# Mutations in a nanobody designed against an AMP-binding protein

The target is the AMP-binding protein of Actinobacillus delphinicola.

Target sequence: MQHNKKFPLWQSEHFQQNEGLLEGVVPEDLVYLKDHFAEFPLVPGVVELQWAVDFIPRLIGCESVEIEKIQKLKYQKFLRPNDRFILKLKWLPEKQQVLFELKTVDENCASGTIKVNVLC

Starting nanobody, numbered sequentially like the target: QVQLVESGGGLAQAGGSLRLSCAASGRTRSILSTAWFRQPPGKEREFVAAGYQFVDETYYADSVKGRFTISRDNAKNTVYLQMNSLKPEDTAVYYCAAASIFAFGGEDDYRYWGQGTQVTVSS

A model of the two together, with the target as the first chain:
Amino acid sequence: MQHNKKFPLWQSEHFQQNEGLLEGVVPEDLVYLKDHFAEFPLVPGVVELQWAVDFIPRLIGCESVEIEKIQKLKYQKFLRPNDRFILKLKWLPEKQQVLFELKTVDENCASGTIKVNVLC
Amino acid sequence: QVQLVESGGGLAQAGGSLRLSCAASGRTRSILSTAWFRQPPGKEREFVAAGYQFVDETYYADSVKGRFTISRDNAKNTVYLQMNSLKPEDTAVYYCAAASIFAFGGEDDYRYWGQGTQVTVSS
Repeated sequence: MQHNKKFPLWQSEHFQQNEGLLEGVVPEDLVYLKDHFAEFPLVPGVVELQWAVDFIPRLIGCESVEIEKIQKLKYQKFLRPNDRFILKLKWLPEKQQVLFELKTVDENCASGTIKVNVLC
Repeated sequence: QVQLVESGGGLAQAGGSLRLSCAASGRTRSILSTAWFRQPPGKEREFVAAGYQFVDETYYADSVKGRFTISRDNAKNTVYLQMNSLKPEDTAVYYCAAASIFAFGGEDDYRYWGQGTQVTVSS
């Protein structure tokens, strides 16, 4: 039976002192690859963005976080099936910003600044 | 909670245009994604278009690409679907849907749904 995969295969997840470091692999059966990029299956940018956003509550230690703005959003290279990548997160509490960077061993893939409103 | 209300449906001629509106109320600050789906007569509901808060990205089903445009007016908490070059095949009930994640067109990702608005395109 084929099942829907919406997330990376997370290999490691480390959070310490306002930083997060996550290693993931793009599953070959990621549900988003089939609908729009059959000839060149690529992970959509908003999907990569949501993968970073998923960890904001854990990074900050607050389950009630609203996004106010996203700035400096860049997609330089797209992830492909079976790519191994690192997601780096940094919480800047004085600025109320989360920085994210997603990269493979060879290339930067996505980055941005997520300004948040912490409601805890 | 979030309530969505579609409007702007009706009867159009082939080659014509309609603009649908999706007005959101309630806890609208949590919405990160809005999408349009449609259900043609006797068929499964299908994805039409997606747009997002905070990021300038849009996605369209192949069948509507180049003819339909999704847009947003944040001051009015309203998302629009501009439908140009209408075809009889565009006849359907159109639904607005919203999510508190950056969703990518899967029905299961959208928590909030409007009641639907009928669009009928005659030849």

Every structure and binding outcome described here is computed rather than measured.

## Ile101 to Val, Phe104 to Tyr, Asp108 to Glu

These three mutations in the binder's CDR3 leave computed binding about the same, and the starting design is retained. Val101 meets target Gln50 as isoleucine does. Tyr104 keeps target Tyr32 and Pro44 but trades His36 and Val47 for Asp35. The longer Glu108 forms a new salt bridge with target Lys6, without evident net benefit.

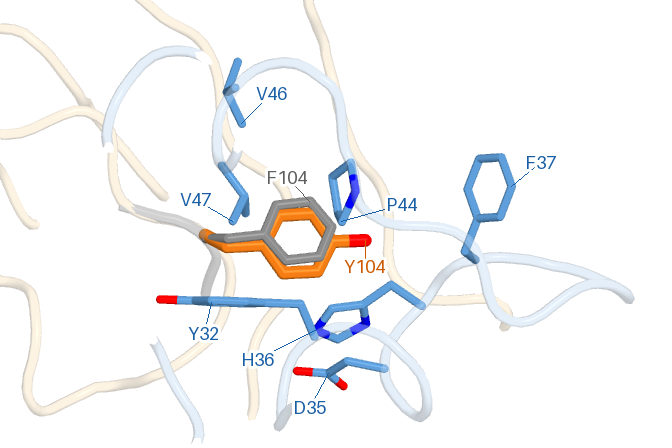
Phe104 to Tyr, with the old side chain gray, the new one orange, and target residues including Tyr32 and Pro44 blue. The close-ups each come from a single predicted structure, whose polar contacts are dashed; the text follows the consensus of the predictions, so the two can differ.

## Leu32 to Phe, Tyr52 to Ala, Phe102 to Ser

This mutant ranks far lower than the start. Originally, binder Leu32 in CDR1 touches target Ile67, Tyr52 in CDR2 touches target Val46, and Phe102 lies against target Leu49, Gln50, Val53, Ile67 and Ile70. The mutant cannot be placed reliably, plausibly because two rings are removed from a largely hydrophobic surface.

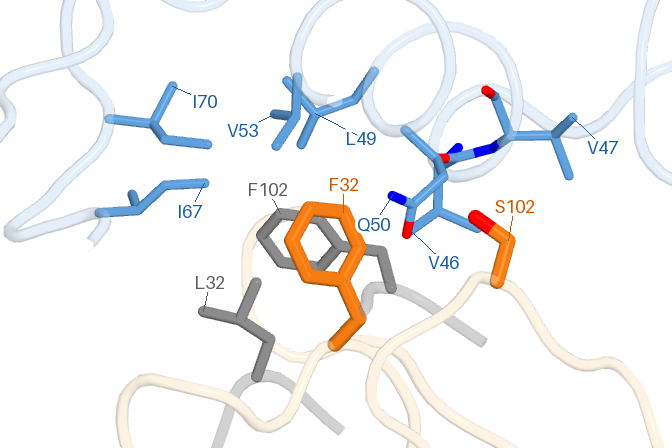
Phe102 to Ser and Leu32 to Phe, with target Leu49, Val53 and Ile67.

## Phe54 to Leu, Phe104 to Tyr, Glu107 to Ala

Together these mutations are predicted to be harmless, but they offer no advantage and are not kept. In CDR2, Leu54 holds target Ile67, Glu68 and Ile70 while giving up Lys69. Tyr104 exchanges target His36 for Val46, and binder Phe102 loses target Ile67. Neither residue at 107 engages the target steadily. Position 54 apparently does not require a ring.

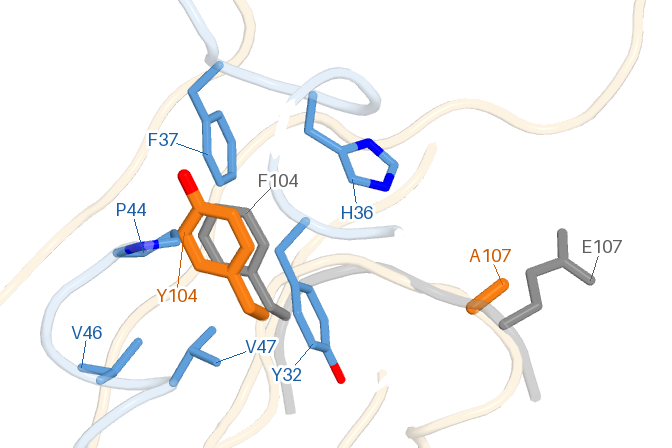
Phe104 to Tyr and Glu107 to Ala, with target Tyr32, Pro44 and Val47.

## Val55 to Thr, Glu57 to Phe, Tyr59 to Phe

Computed binding goes down sharply from the start with these CDR2 mutations. Val55 rests on target Ile70 and Leu73, whereas the similarly sized but polar Thr55 only grazes Leu73. Phe57 adds target Gly45 and Phe59 adds target Pro44. That extra packing may fail to offset the weaker contact at 55 or the loss of polar groups at 57 and 59.

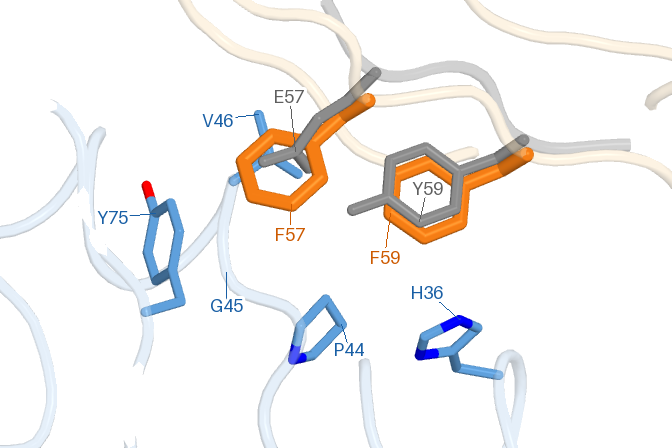
Glu57 to Phe and Tyr59 to Phe, with target Pro44, Val46 and Tyr75.

## Tyr52 to Val, Ile101 to Thr, Phe102 to Val

With three smaller side chains, the nanobody is predicted to bind far worse than the start. The original residues cover target Val46, Gln50 and the neighboring hydrophobic patch, and no dependable arrangement emerges without them. Short, branched replacements probably cannot span the same surface.

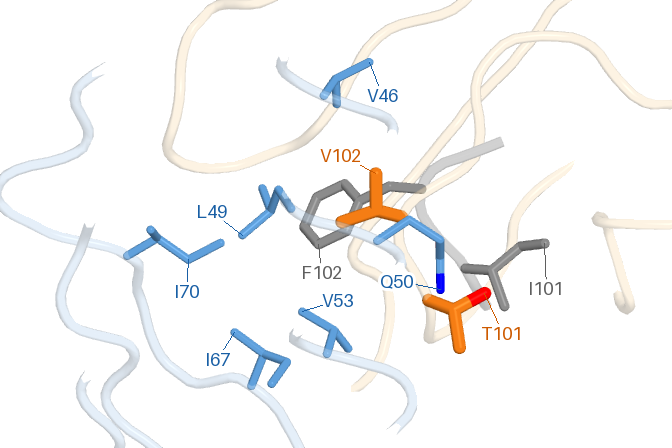
Phe102 to Val and Ile101 to Thr, with target Leu49, Gln50 and Val53.

## Leu32 to Phe, Tyr52 to Arg, Ile101 to Val

This combination ranks far below the start. Its position on the target is uncertain even though binder Phe102 remains. Because Val101 is tolerated in the first mutant, the likelier causes are the bulkier Phe32, where leucine meets target Ile67, and the charged Arg52, where tyrosine meets target Val46.

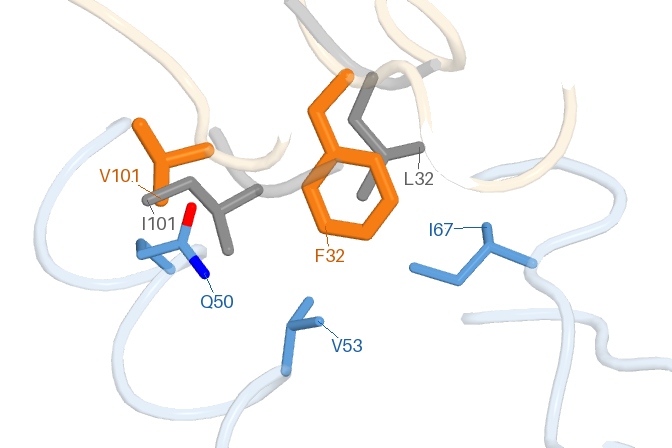
Leu32 to Phe and Ile101 to Val, with target Gln50, Val53 and Ile67.

## Phe54 to Leu, Ser100 to Asn, Phe104 to Tyr

The ranking is essentially unchanged, so the start remains the best design so far. Leu54 again keeps most of its footing on the target strand, losing Lys69, and binder Phe102 again loses target Ile67. Tyr104 retains target Tyr32, Pro44 and Val47. Binder position 100 makes no lasting contact before or after, which may explain its tolerance.

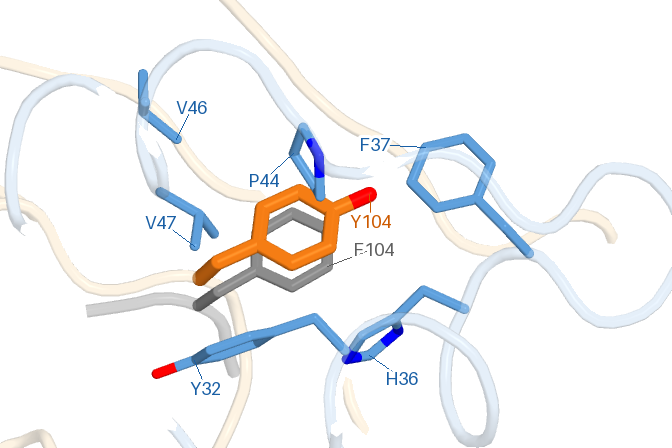
Phe104 to Tyr, with target Tyr32, His36, Pro44 and Val47.

## Tyr59 to Phe, Phe102 to Tyr, Asp108 to Trp

Relative to the start, these mutations are predicted to be harmful. Tyr102 preserves the backbone hydrogen bond to target Gln50 but loses Ile67, and binder Val55 loses target Ile70. Phe59 still meets target Val46, while Trp108 finds no stable partner. An added hydroxyl may suit the nonpolar patch around 102 poorly, although removing one at 59 could also matter.

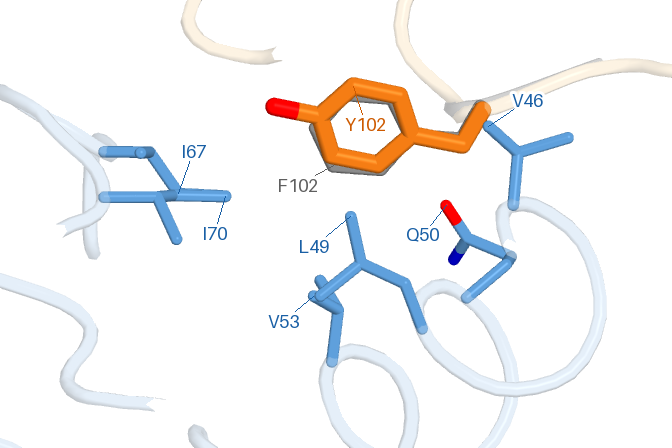
Phe102 to Tyr, with target Leu49, Gln50, Ile67 and Ile70.

## Phe54 to Ile, Ile101 to Ala, Phe102 to Glu

Computed binding falls far below that of the start. The model is too uncertain to assign new contacts. A carboxylate would be costly to bury where binder Phe102 meets target Leu49, Val53 and Ile70, and the smaller side chains at 54 and 101 may compound the loss.

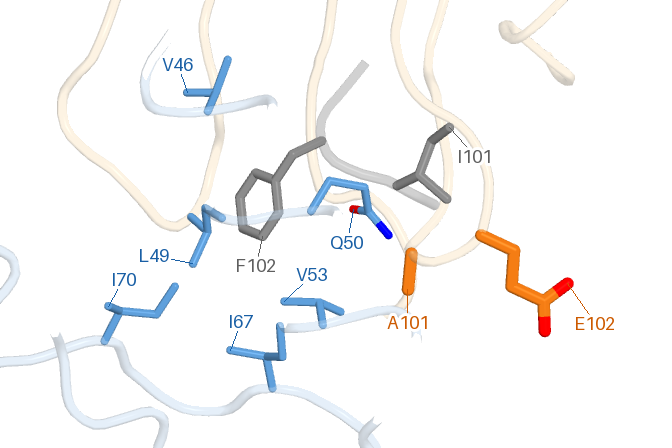
Phe102 to Glu and Ile101 to Ala, overlaid on the earlier design's pose, with target Leu49, Gln50 and Ile70.

## Phe54 to Ala, Glu57 to Val, Tyr59 to Asn

Shortening these three CDR2 side chains gives a mutant that ranks far lower than the start. Ala54 keeps target Lys69 and forms a backbone hydrogen bond with Ile70, but gives up packing against Ile67, Glu68 and Ile70. Val57 loses target Tyr75, Asn59 disengages, and binder Val55 loses target Leu73. This broad loss of packing probably explains the result.

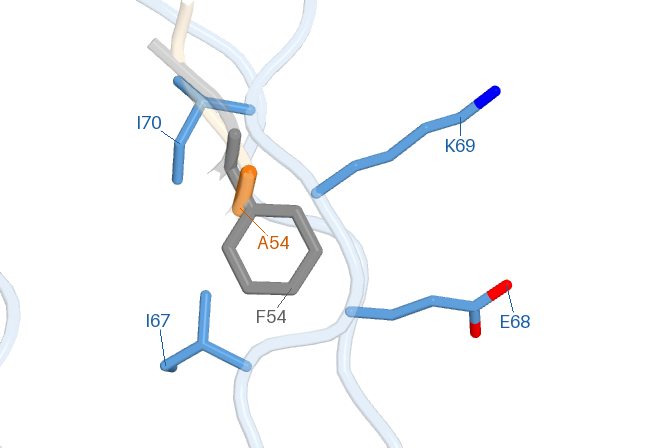
Phe54 to Ala, with target Ile67, Glu68, Lys69 and Ile70.

## Leu32 to Phe, Tyr52 to Trp, Phe102 to Leu

The mutant is predicted to bind much worse than the start. All three replacements are hydrophobic, yet no trustworthy complex results. Shape therefore seems to matter as well as hydrophobicity around target Val46, Leu49 and Ile67, although the responsible mutation cannot be singled out.

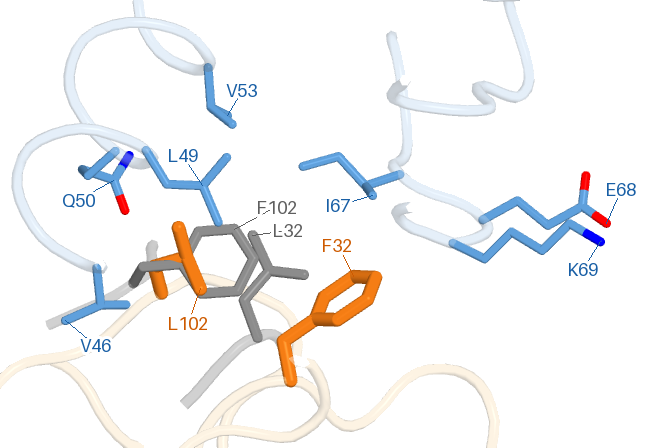
Phe102 to Leu and Leu32 to Phe, with target Leu49, Val53 and Ile67.

## Glu57 to Asp, Phe104 to Tyr, Gly105 to Asn

Computed binding goes up, and this mutant replaces the start as the best design so far. The shorter Asp57 keeps target Val46 and Tyr75 and adds a hydrogen bond to the latter. Tyr104 lies against target Tyr32, Pro44 and Val47, while Asn105 only brushes target Tyr32 and Asp35.

Elsewhere, binder Tyr59 gains hydrogen bonds to the backbone of target Gly45 and Val46, and binder Asp109 gains one to target Tyr32, although binder Leu32 loosens from target Ile67. Since earlier mutants containing Tyr104 are neutral, the gain may come from Asp57, Asn105 or the combination, through these new polar contacts.

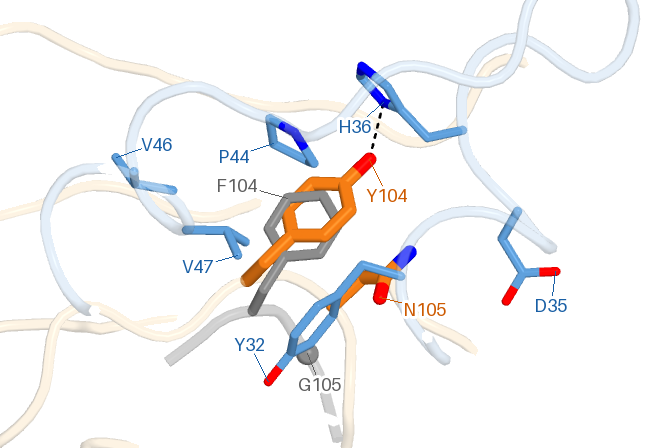
Phe104 to Tyr and Gly105 to Asn, with target Tyr32, Asp35 and Pro44.

## Tyr52 to Asp, Tyr104 to His, Asp109 to Asn

Against the new best design so far, these mutations are predicted to be very harmful. Asp52 hardly reaches target Val46, and His104 trades target Val47 for Val46. Neutral Asn109 hydrogen-bonds to target Lys6 and Tyr32 but cannot keep the salt bridge. Binder Asp57 and Tyr59 also lose contacts, suggesting that the disturbance spreads along CDR2.

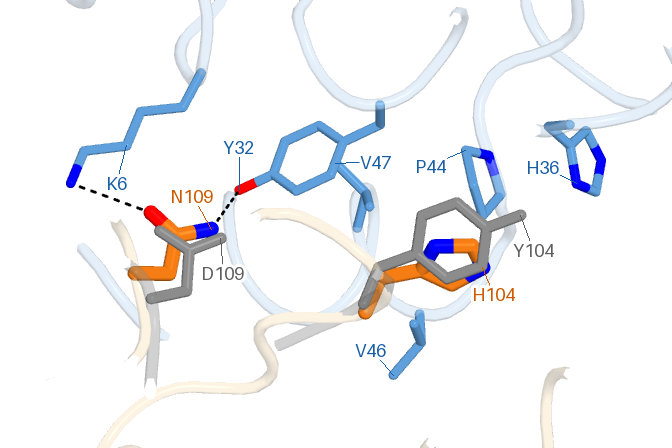
Tyr104 to His and Asp109 to Asn, with target Lys6, Tyr32 and Pro44.

## Ile101 to Val, Phe102 to Val, Asp109 to Gln

This CDR3 mutant ranks far lower than the best design so far. It has no reliable placement, so any explanation is indirect. Losing both the ring beside target Leu49 and Val53 and the charge that pairs with target Lys6 probably matters more than the previously tolerated Val101.

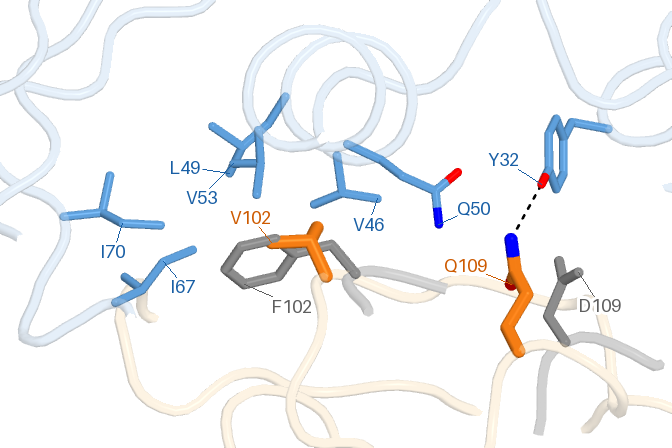
Phe102 to Val and Asp109 to Gln, with target Tyr32, Leu49 and Gln50.

## Phe54 to Met, Val55 to Ile, Gly106 to Leu

The resulting nanobody is predicted to bind better and becomes the best design so far. Flexible Met54 follows target Ile67, Glu68 and Lys69 but releases Ile70, while Ile55 keeps valine's partners, target Ile70 and Leu73. Where glycine makes no steady contact, Leu106 reaches target Lys6, Val31 and Tyr32.

Binder Tyr104 also gains target Val46, and binder Asn105 hydrogen-bonds to the backbone of target Tyr32 as binder Asp109 loses its bond to that residue. The surface newly covered by Leu106 is a plausible source of the improvement, but its effect is not isolated.

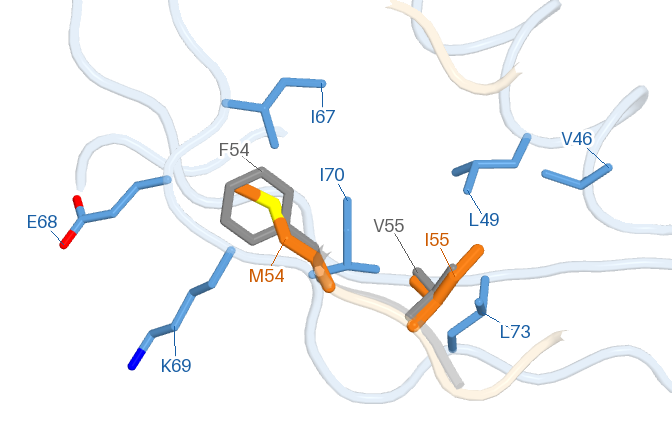
Phe54 to Met and Val55 to Ile, with target Ile67, Lys69, Ile70 and Leu73.

## Tyr59 to Phe, Phe102 to Asn, Tyr104 to Lys

Compared with the best design so far, computed binding goes down steeply. Phe59, lacking the hydroxyl, loses the hydrogen bonds to the target backbone. Asn102 adds a hydrogen bond to target Gln50 but abandons Leu49, Val53, Ile67 and Ile70. Lys104 gives up target Val46 and Val47 for a salt bridge with Asp35, and binder Asp57 leaves target Tyr75. New charge pairs, including binder Arg29 with target Glu66, apparently cannot compensate.

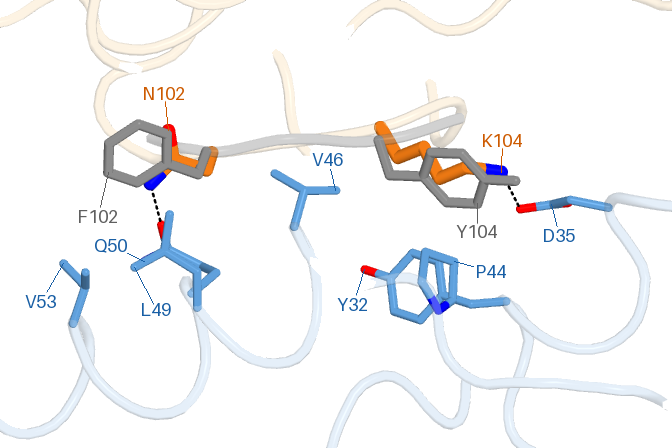
Phe102 to Asn and Tyr104 to Lys, with target Tyr32, Asp35, Leu49 and Gln50.

## Leu32 to Pro, Phe102 to Met, Leu106 to Tyr

This mutant is predicted to bind worse than the best design so far. Met102 keeps target Leu49, Ile70 and the backbone hydrogen bond to Gln50, but no longer covers Val46, Val53 or Ile67. Pro32 loses an already marginal contact with target Ile67. Tyr106 retains leucine's partners and adds a hydrogen bond to target Asn4, so the thinner packing at 102 seems the likelier cause.

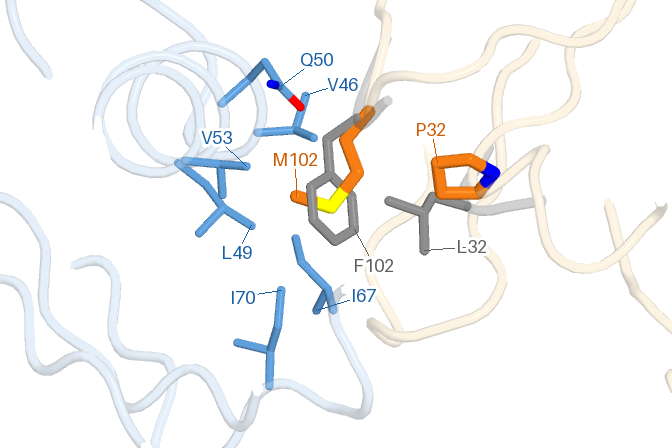
Phe102 to Met and Leu32 to Pro, with target Leu49, Val53 and Ile70.

## The final design and what the target favors

The best design overall ranks far higher than the start. It combines Glu57 to Asp, Phe104 to Tyr and Gly105 to Asn with Phe54 to Met, Val55 to Ile and Gly106 to Leu.

Final sequence: QVQLVESGGGLAQAGGSLRLSCAASGRTRSILSTAWFRQPPGKEREFVAAGYQMIDDTYYADSVKGRFTISRDNAKNTVYLQMNSLKPEDTAVYYCAAASIFAYNLEDDYRYWGQGTQVTVSS

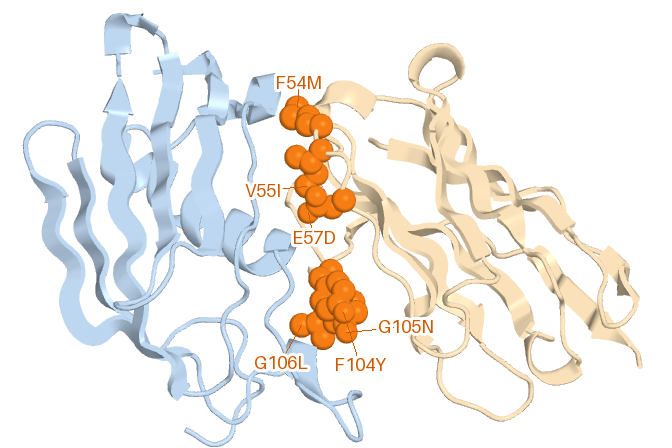
The final complex, with the target pale blue, the binder pale orange and side chains that differ from the start as orange spheres.

Because the mutations always come in groups, preferences at single positions are inferences. In CDR3, the predictions favor phenylalanine at 102, bridging the target's helical Val46, Leu49 and Val53 and its strand residues Ile67 and Ile70. They accept isoleucine or valine at 101 and phenylalanine or tyrosine at 104. They also favor asparagine at 105 and leucine at 106 near target Tyr32, with aspartate at 109 opposite target Lys6.

In CDR2, the predictions favor tyrosine at 52 against target Val46, a sizable hydrophobic side chain at 54, and a branched nonpolar one at 55. Aspartate at 57 and tyrosine at 59 supply hydrogen bonds to target Tyr75 and the target backbone, respectively.

The predictions disfavor replacing binder Phe102, Tyr52 or Tyr59, since every mutant that does so ranks lower. They also argue against a bulkier residue at binder position 32, a very small one at 54, and giving up hydrophobic packing to gain a salt bridge or hydrogen bond.